Mutations in a minibinder against the lectin domain of SNAI

The binder covered a patch on the ricin B-type lectin domain of SNAI, a ribosome-inactivating protein from Sambucus nigra. There, strands and loops near the start of the target sequence met its last few residues. The binder had 90 residues and faced this surface with its first two helices. All structures and outcomes below are a structural model's predictions, which remain unverified by experiment.

Target sequence: VEPLVTFIVGYKQMCLRENGENNFVWLEDCVLNRVQQEWALYGDGTIRVNSNRSLCVTSEDHEPSDLIVILKCEGSGNQRWVFNTNGTISNPNAKLLMDVAQRDVSLRKIILYRPTGNPNQQWITT

Starting binder sequence: SNKAFEFIKEMIDDQIDKAKKLLAEDDDDDEMEQIEEFKNLVNMGKLIKMIIENHSDKMTEEELKELEEMMEEFQSLLDKAKKKLKKLLQ

Here is the predicted structure of the unmutated complex.
Amino acid sequence: VEPLVTFIVGYKQMCLRENGENNFVWLEDCVLNRVQQEWALYGDGTIRVNSNRSLCVTSEDHEPSDLIVILKCEGSGNQRWVFNTNGTISNPNAKLLMDVAQRDVSLRKIILYRPTGNPNQQWITT
Amino acid sequence: SNKAFEFIKEMIDDQIDKAKKLLAEDDDDDEMEQIEEFKNLVNMGKLIKMIIENHSDKMTEEELKELEEMMEEFQSLLDKAKKKLKKLLQ
């Protein structure tokens, strides 16, 4: 089964982007055909960089405020994500949600955080 | 309530607001910024249409009709912005 290729749109209607292996992700203005904003959603629960599907969205420490980074896919719970029907993206091992830090896109920090019900934890795929 | 519908509605509302602000600008000192904003609005419109199409099975006919009406309003504003920018390039 082929992965779903998608943009991931979040807070302030901005798109999640990767910045290369070992770098953090953040939100920026959506630009159609910008490869850094394209994600491949695999059946194993990984969110992978579409242009290099060996790279995975990762939370290494599963602690609140842990920054989300791109690392090589290794099949661990650090790289498992669930797109929930309520619009959140969770890491089940951490029991925390993908979150735009402090509701401030200018900080360029995407983290894990406790469920708050706030718009900075809302996401939609294309 | 339907989270996809609410998310998409907010996206369209935001784009409508941005399009209205672009149309309200009367000073052509920032022509390059106005052109870039217009391009962003066009791109976001395309993105929103993709999202609506791919999430349509999660929405009622009433919700889809409301989004379509909002997209028509947005498109009308884009058309006006395009005409305004063409005059600025003369």
């Amino acid at each position: 089964v082929e992965p779903l290729v998608t943009f991931i749109v979040g807070y302030k209607q901005m798109c999640l982007r990767e910045n290369g292996e070992n770098n953090f992700v953040w939100l920026e203005d959506c630009v159609l055909n910008r490869v850094q904003q394209e994600w491949a959603l695999y059946g194993d629960g990984t969110i992978r960089v579409n242009s290099n599907r060996s790279l995975c969205v990762t939370s290494e420490d599963h602690e609140p405020s842990d920054l989300i980074v791109i690392l090589k896919c290794e099949g661990s719970g650090n790289q498992r994500w669930v797109f929930n029907t309520n619009g959140t993206i969770s890491n089940p091992n951490a029991k925390l949600l993908m979150d735009v830090a402090q509701r401030d896109v200018s900080l360029r920090k995407i983290i894990l955080y406790r469920p708050t019900g706030n718009p900075n934890q809302q996401w939609i795929t294309t | 309530s339907n989270k996809a519908f609410e998310f998409i509605k907010e996206m369209i509302d935001d784009q409508i607001d941005k399009a209205k602000k672009l149309l309200a600008e009367d000073d052509d000192d920032d022509e390059m910024e106005q052109i870039e904003e217009f391009k962003n609005l066009v791109n976001m419109g395309k993105l929103i249409k993709m999202i609506i199409e791919n999430h349509s099975d999660k929405m009622t006919e009433e919700e889809l009709k409301e989004l379509e009406e909002m997209m028509e309003e947005f498109q009308s504003l884009l058309d006006k912005a395009k005409k305004k920018l063409k005059k600025l390039l003369q």

Each mutant was made from, and compared with, the best design so far, called the current lead. Mutated positions belong to the binder, and the residues they contact belong to the target.

The first mutant, A4V with E10D, altered helix 1 residues that grazed target I124 and Q13, respectively. The target was predicted to be bound about as well as before, so the starting design stayed. Both contacts remained marginal, which probably explained the indifference.

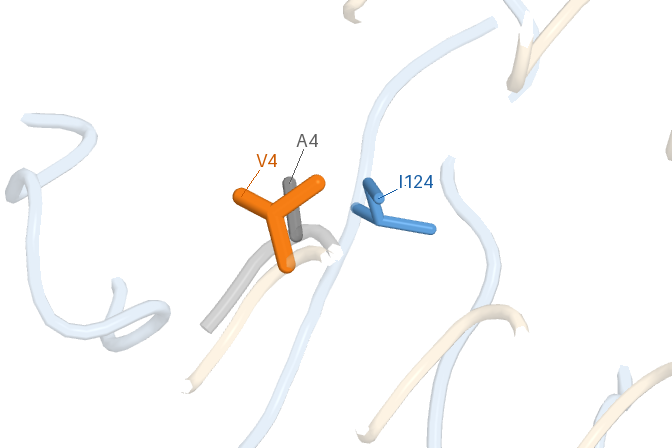
A4V beside target I124, with the old side chain gray, the new one orange and target residues blue. Here and below, any dashes link polar atoms that lie close in one sampled model; the description keeps to bonds found in a majority of the models.

K3P replaced a helix 1 lysine lying against target N86, and I51A shortened a helix 2 side chain resting on I124 and T126. The modelled complex formed more readily, and this mutant became the current lead. P3 still met N86, while A51 only brushed T125 and T126. Binder M50 gained contact with T126 and binder H55 added a hydrogen bond to T125, so the smaller residue may have let helix 2 settle differently, though neither mutation was tested alone.

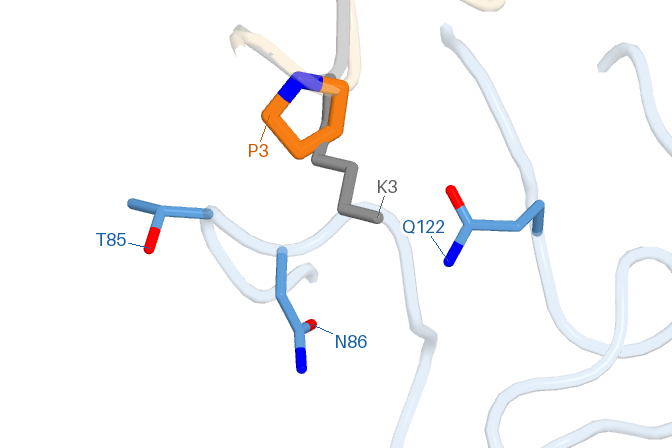
K3P with target T85, N86 and Q122.

F7Y added a hydroxyl to a ring nestled among target V9, G10, Q122, W123 and I124. It came with K46N and M50A, at residues touching L32 and T126. According to the prediction, the binder became far worse at holding the target. Y7 hydrogen-bonded to the G10 backbone but lost V9, while N46 and A50 kept their partners. The hydroxyl may have shifted the ring off its nonpolar seat.

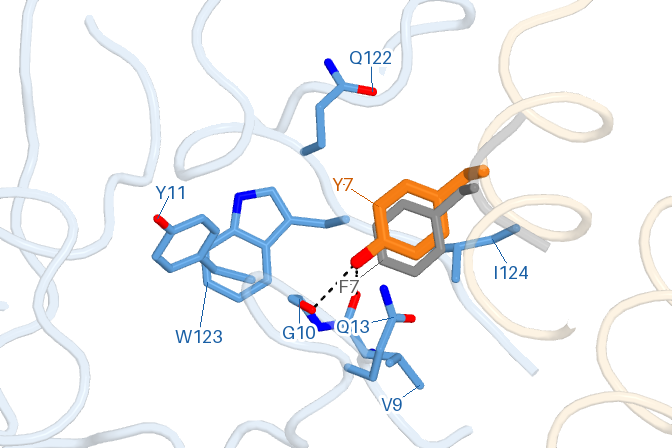
F7Y among target V9, G10, Q122, W123 and I124.

F7Y was next paired with L47Y, at a helix 2 leucine lying on target F7, C30 and T126. The swap left a much weaker predicted binder. No reliable binding arrangement emerged, perhaps because two larger, more polar side chains could not be accommodated.

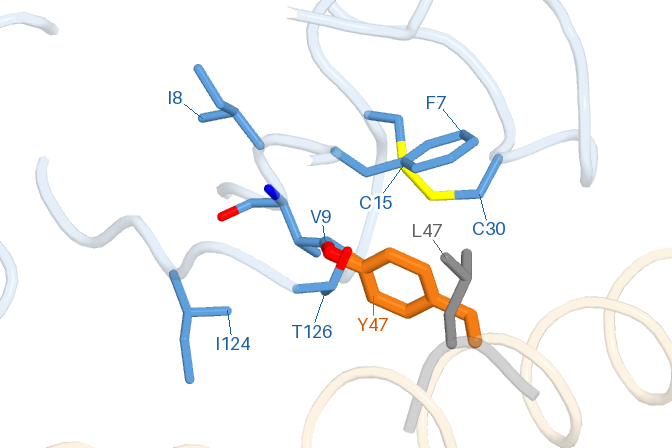
L47Y near target F7, C30 and T126.

Another mutant combined F7Y with I8V and M50F, whose original residues contacted target I124 and T126. In the model, it gripped the target far worse. Y7 hydrogen-bonded to the V9 and G10 backbones but left Q122 and W123. V8 scarcely reached I124, and although F50 stayed on T126, binder N54 lost its packing there. The new hydrogen bonds apparently did not repay the lost packing.

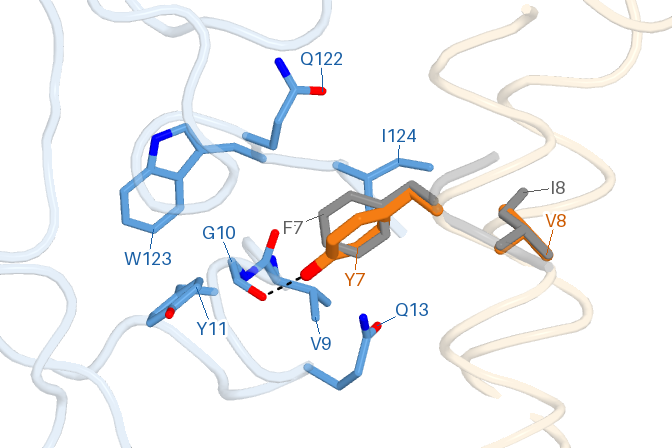
F7Y and I8V with target V9, G10, Q122, W123 and I124.

N43S and K46E changed two helix 2 residues touching target L32, while A51I restored isoleucine where alanine skimmed T125 and T126. Grafting these onto the current lead left its predicted grip about unchanged, and they were not kept. S43 largely withdrew from L32, whereas E46 stayed on it despite the reversed charge. I51 regained I124, but binder H55 lost its added hydrogen bond to T125, so gains and losses may have cancelled.

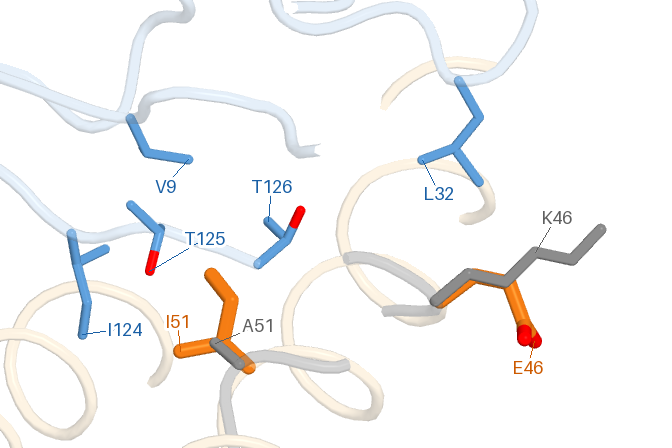
A51I and K46E with target L32, I124, T125 and T126.

F7Y was then joined by L47I, at the leucine on target F7, C30 and T126, and A51G, beside T125 and T126. The target was predicted to be bound far worse than by the current lead. Y7 hydrogen-bonded to the G10 and Q122 backbones but lost V9. I47 kept the leucine's partners, and G51 just grazed T126. Binder P3 and N54 lost their packing on N86 and T126, suggesting a wider shift, possibly helped by glycine loosening the helix.

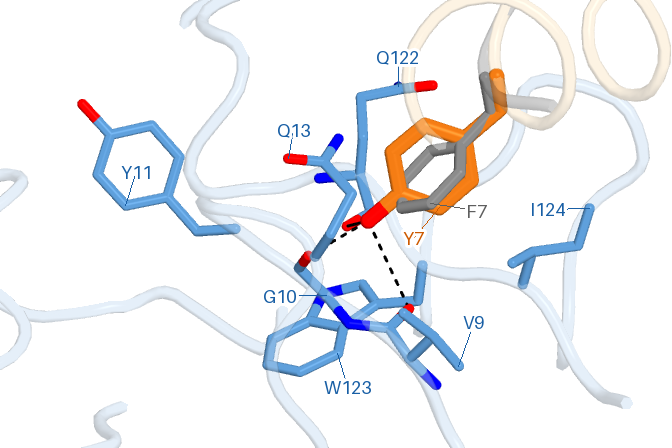
F7Y beside target V9, G10, Q122, W123 and I124.

A4L, F7W and M11K enlarged the alanine near target I124 and the ring between V9 and W123, and put a charge in place of a methionine lying on V9 and Q13. The computed complex formed much less readily. The model could not place the binder with confidence; crowding, or a charge against nonpolar V9, may have been responsible.

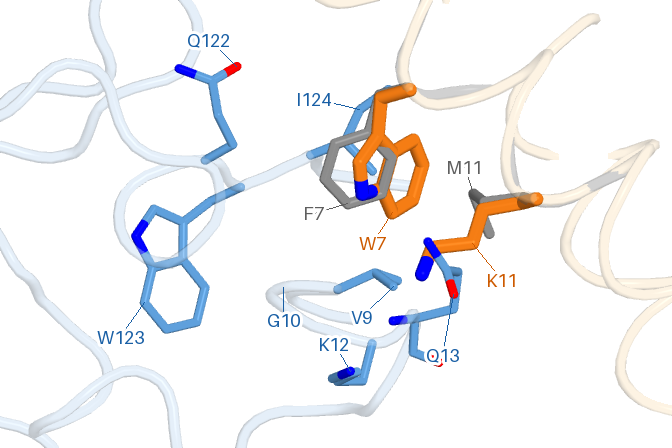
F7W and M11K, superimposed on the current lead's pose, with target V9, Q13, W123 and I124.

M44I, L47Q and A51S altered the helix 2 face, where M44 met target C30, L47 covered F7, C30 and T126, and A51 bordered T125 and T126. The prediction made this binder far worse at holding the target. Its placement was uncertain, plausibly because glutamine and serine made a nonpolar face more polar.

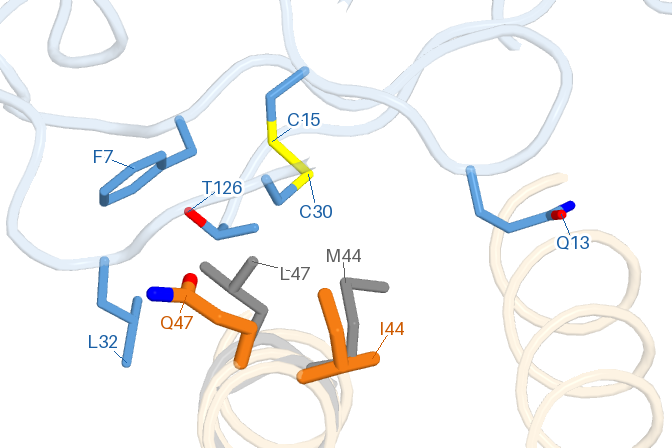
L47Q and M44I, superimposed on the current lead's pose, with target F7, C30 and T126.

L47Q was also combined with E10S, at the fringe of target Q13, and N43V, against L32. These swaps gave a much weaker predicted binder. S10 stayed peripheral, and V43 spread over C30, V31 and L32. Q47 kept target F7 and hydrogen-bonded to T126 but left C30, while binder N54 lost its packing on T126. An amide was probably a poor substitute for leucine's hydrocarbon surface.

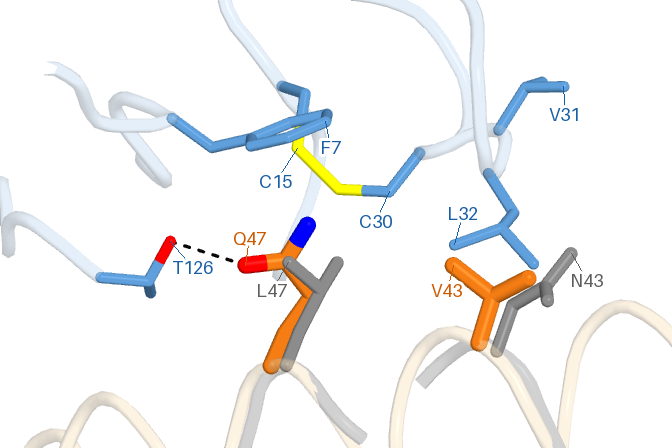
L47Q and N43V with target F7, C30, V31, L32 and T126.

P3H, F7E and H55M replaced the proline on target N86, the ring between V9 and W123, and a histidine that touched I124 and hydrogen-bonded to T125. With these, the modelled grip was far worse. No dependable pose was found. Glutamate would bring charge into a largely nonpolar site, and methionine could not reproduce histidine's hydrogen bonding.

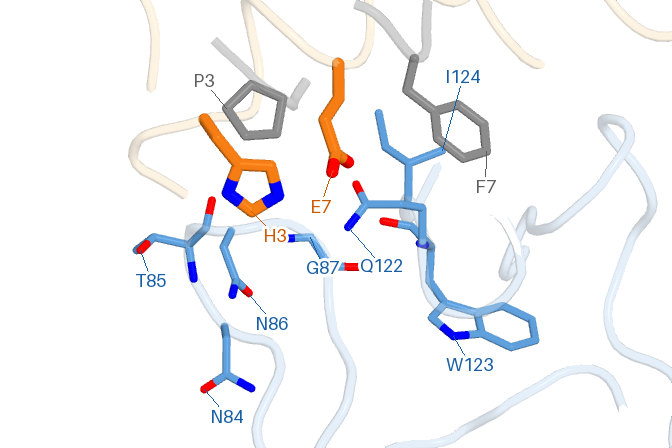
F7E and P3H with target N86, Q122, W123 and I124.

K46V and A51I changed residues beside target L32 and T125–T126, and E69D changed a helix 3 residue without a lasting target contact. Adding them left the predicted grip essentially as it was, and the current lead stood. V46 held L32, I51 packed on I124 and T126, and D69 stayed clear. Binder M50 lost T126 and binder H55 lost its added bond to T125, again suggesting an even trade.

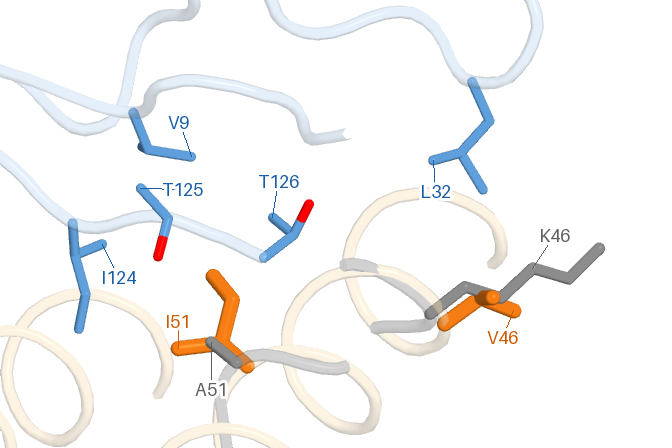
A51I and K46V with target L32, I124, T125 and T126.

F7M and L47A replaced the ring on target V9, G10 and Q122–I124 and the leucine on F7, C30 and T126. N54A removed an amide bonded to the T126 backbone. The target was expected to be bound far less well. M7 no longer reached Q122 or W123, A47 only brushed L32 and T126, and A54 lost the hydrogen bond. The interface was probably underfilled.

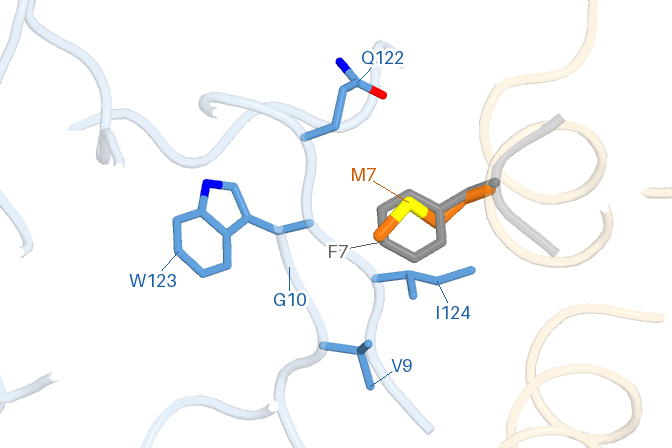
F7M with target V9, G10, Q122, W123 and I124.

P3H, at the contact with target N86, was next combined with M50K and N54R, both at residues lying on T126. The complex was predicted to form more readily, and this mutant became the current lead. H3 packed on N86, G87 and Q122 and hydrogen-bonded to Q122 and the W123 backbone. R54 retained the T126 backbone bond and extended to L4 and T125, while K50 made little contact. Longer polar side chains at positions 3 and 54 probably widened the interface, although their contributions were not separated.

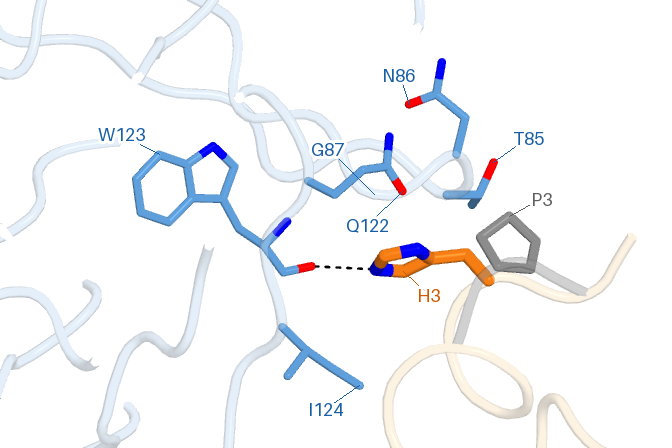
P3H with target N86, G87, Q122 and W123.

A51I, R54N and H55Y changed the alanine on target T126, the arginine spanning L4, T125 and T126, and the histidine bonded to T125. By the prediction, the binder held the target far worse. N54 lost L4 and bonded to the backbone of T125 instead of T126. Y55 kept the histidine's contacts, I51 added I124, and binder L47 gained L32. Losing arginine's reach may have mattered, but the contacts did not explain so large a drop.

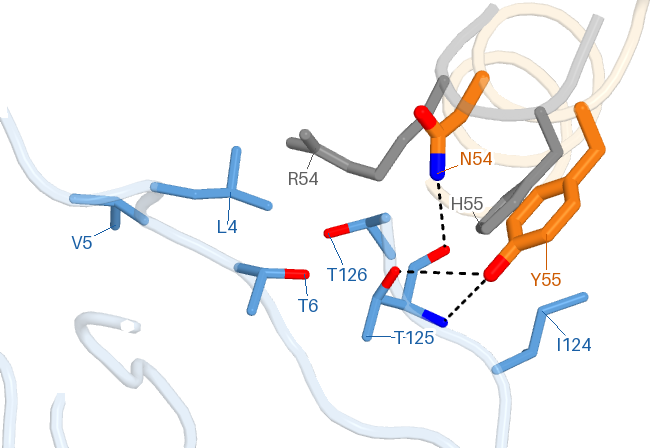
R54N and H55Y with target L4, I124, T125 and T126.

M11Q, M44N and H55N placed amides where methionines met target V9, Q13 and C30 and histidine met I124 and T125. The result was a far weaker predicted binder. It had no well-defined pose, perhaps because nonpolar packing was lost on both helices at once.

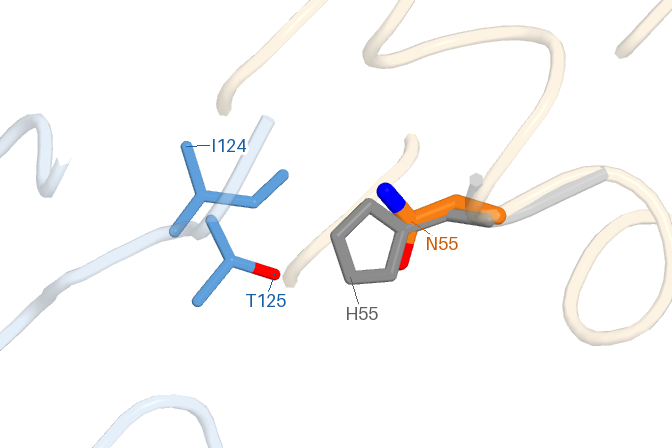
H55N, superimposed on the current lead's pose, with target I124 and T125.

M44Y, K46F and L47H put rings at helix 2 positions that touched target C30, L32, and the F7–C30–T126 patch, respectively. In the model, this binder gripped far worse. Y44 kept C30 and bonded to the Q13 backbone, F46 stayed on L32, and H47 kept F7 and C30 but lost T126. Rigid rings may have fitted this surface less well than aliphatic chains.

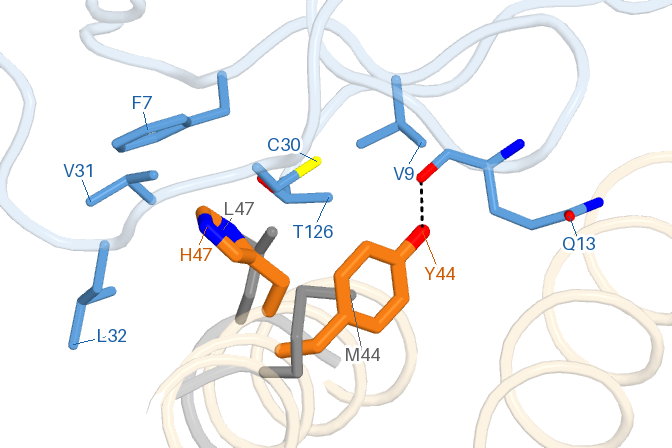
L47H and M44Y with target F7, Q13, C30 and T126.

Q15N shortened a helix 1 residue with no persistent target contact, while N43T and K46V changed two residues on target L32. Grafting them on improved the predicted grip, and all three were kept. N15 stayed clear, V46 held L32, and T43 covered C30, V31 and L32. Binder D14 and R54 gained hydrogen bonds to Q13 and the V5 backbone. Compact branched side chains may have suited this loop, though no mutation was isolated.

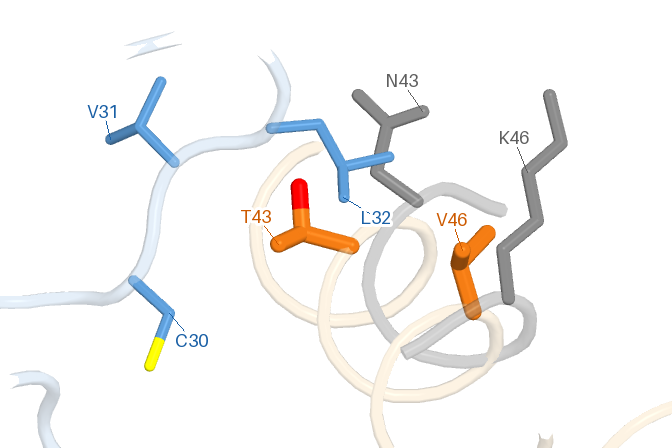
N43T and K46V with target C30, V31 and L32.

This mutant was the best design overall, with a confidently modelled interface and far better predicted binding than the start. Its net changes were K3H, Q15N, N43T, K46V, M50K, I51A and N54R.

Final binder sequence: SNHAFEFIKEMIDDNIDKAKKLLAEDDDDDEMEQIEEFKNLVTMGVLIKKAIERHSDKMTEEELKELEEMMEEFQSLLDKAKKKLKKLLQ

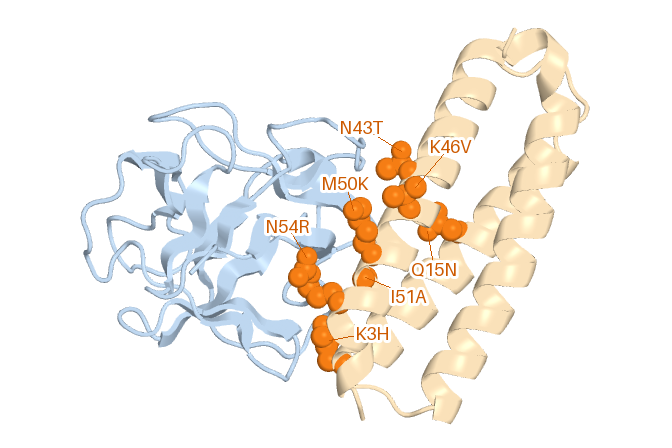
The final complex, with the target pale blue, the binder pale orange and side chains differing from the start as orange spheres.

The predictions favored a nonpolar core of binder F7, against target V9, G10 and Q122–I124, and binder L47, against target F7 and C30. Binder M11, M44 and H55 supported it at V9, C30 and T125, respectively. Every mutant altering any of these five positions fared far worse, although always with other mutations present. Around the core, the predictions favored far-reaching hydrogen-bonding side chains, histidine at 3 and arginine at 54, and compact threonine and valine at 43 and 46. Position 51 tolerated alanine or isoleucine. They argued against making the core polar, bulkier or smaller, even where a replacement such as tyrosine at 7 offered new hydrogen bonds.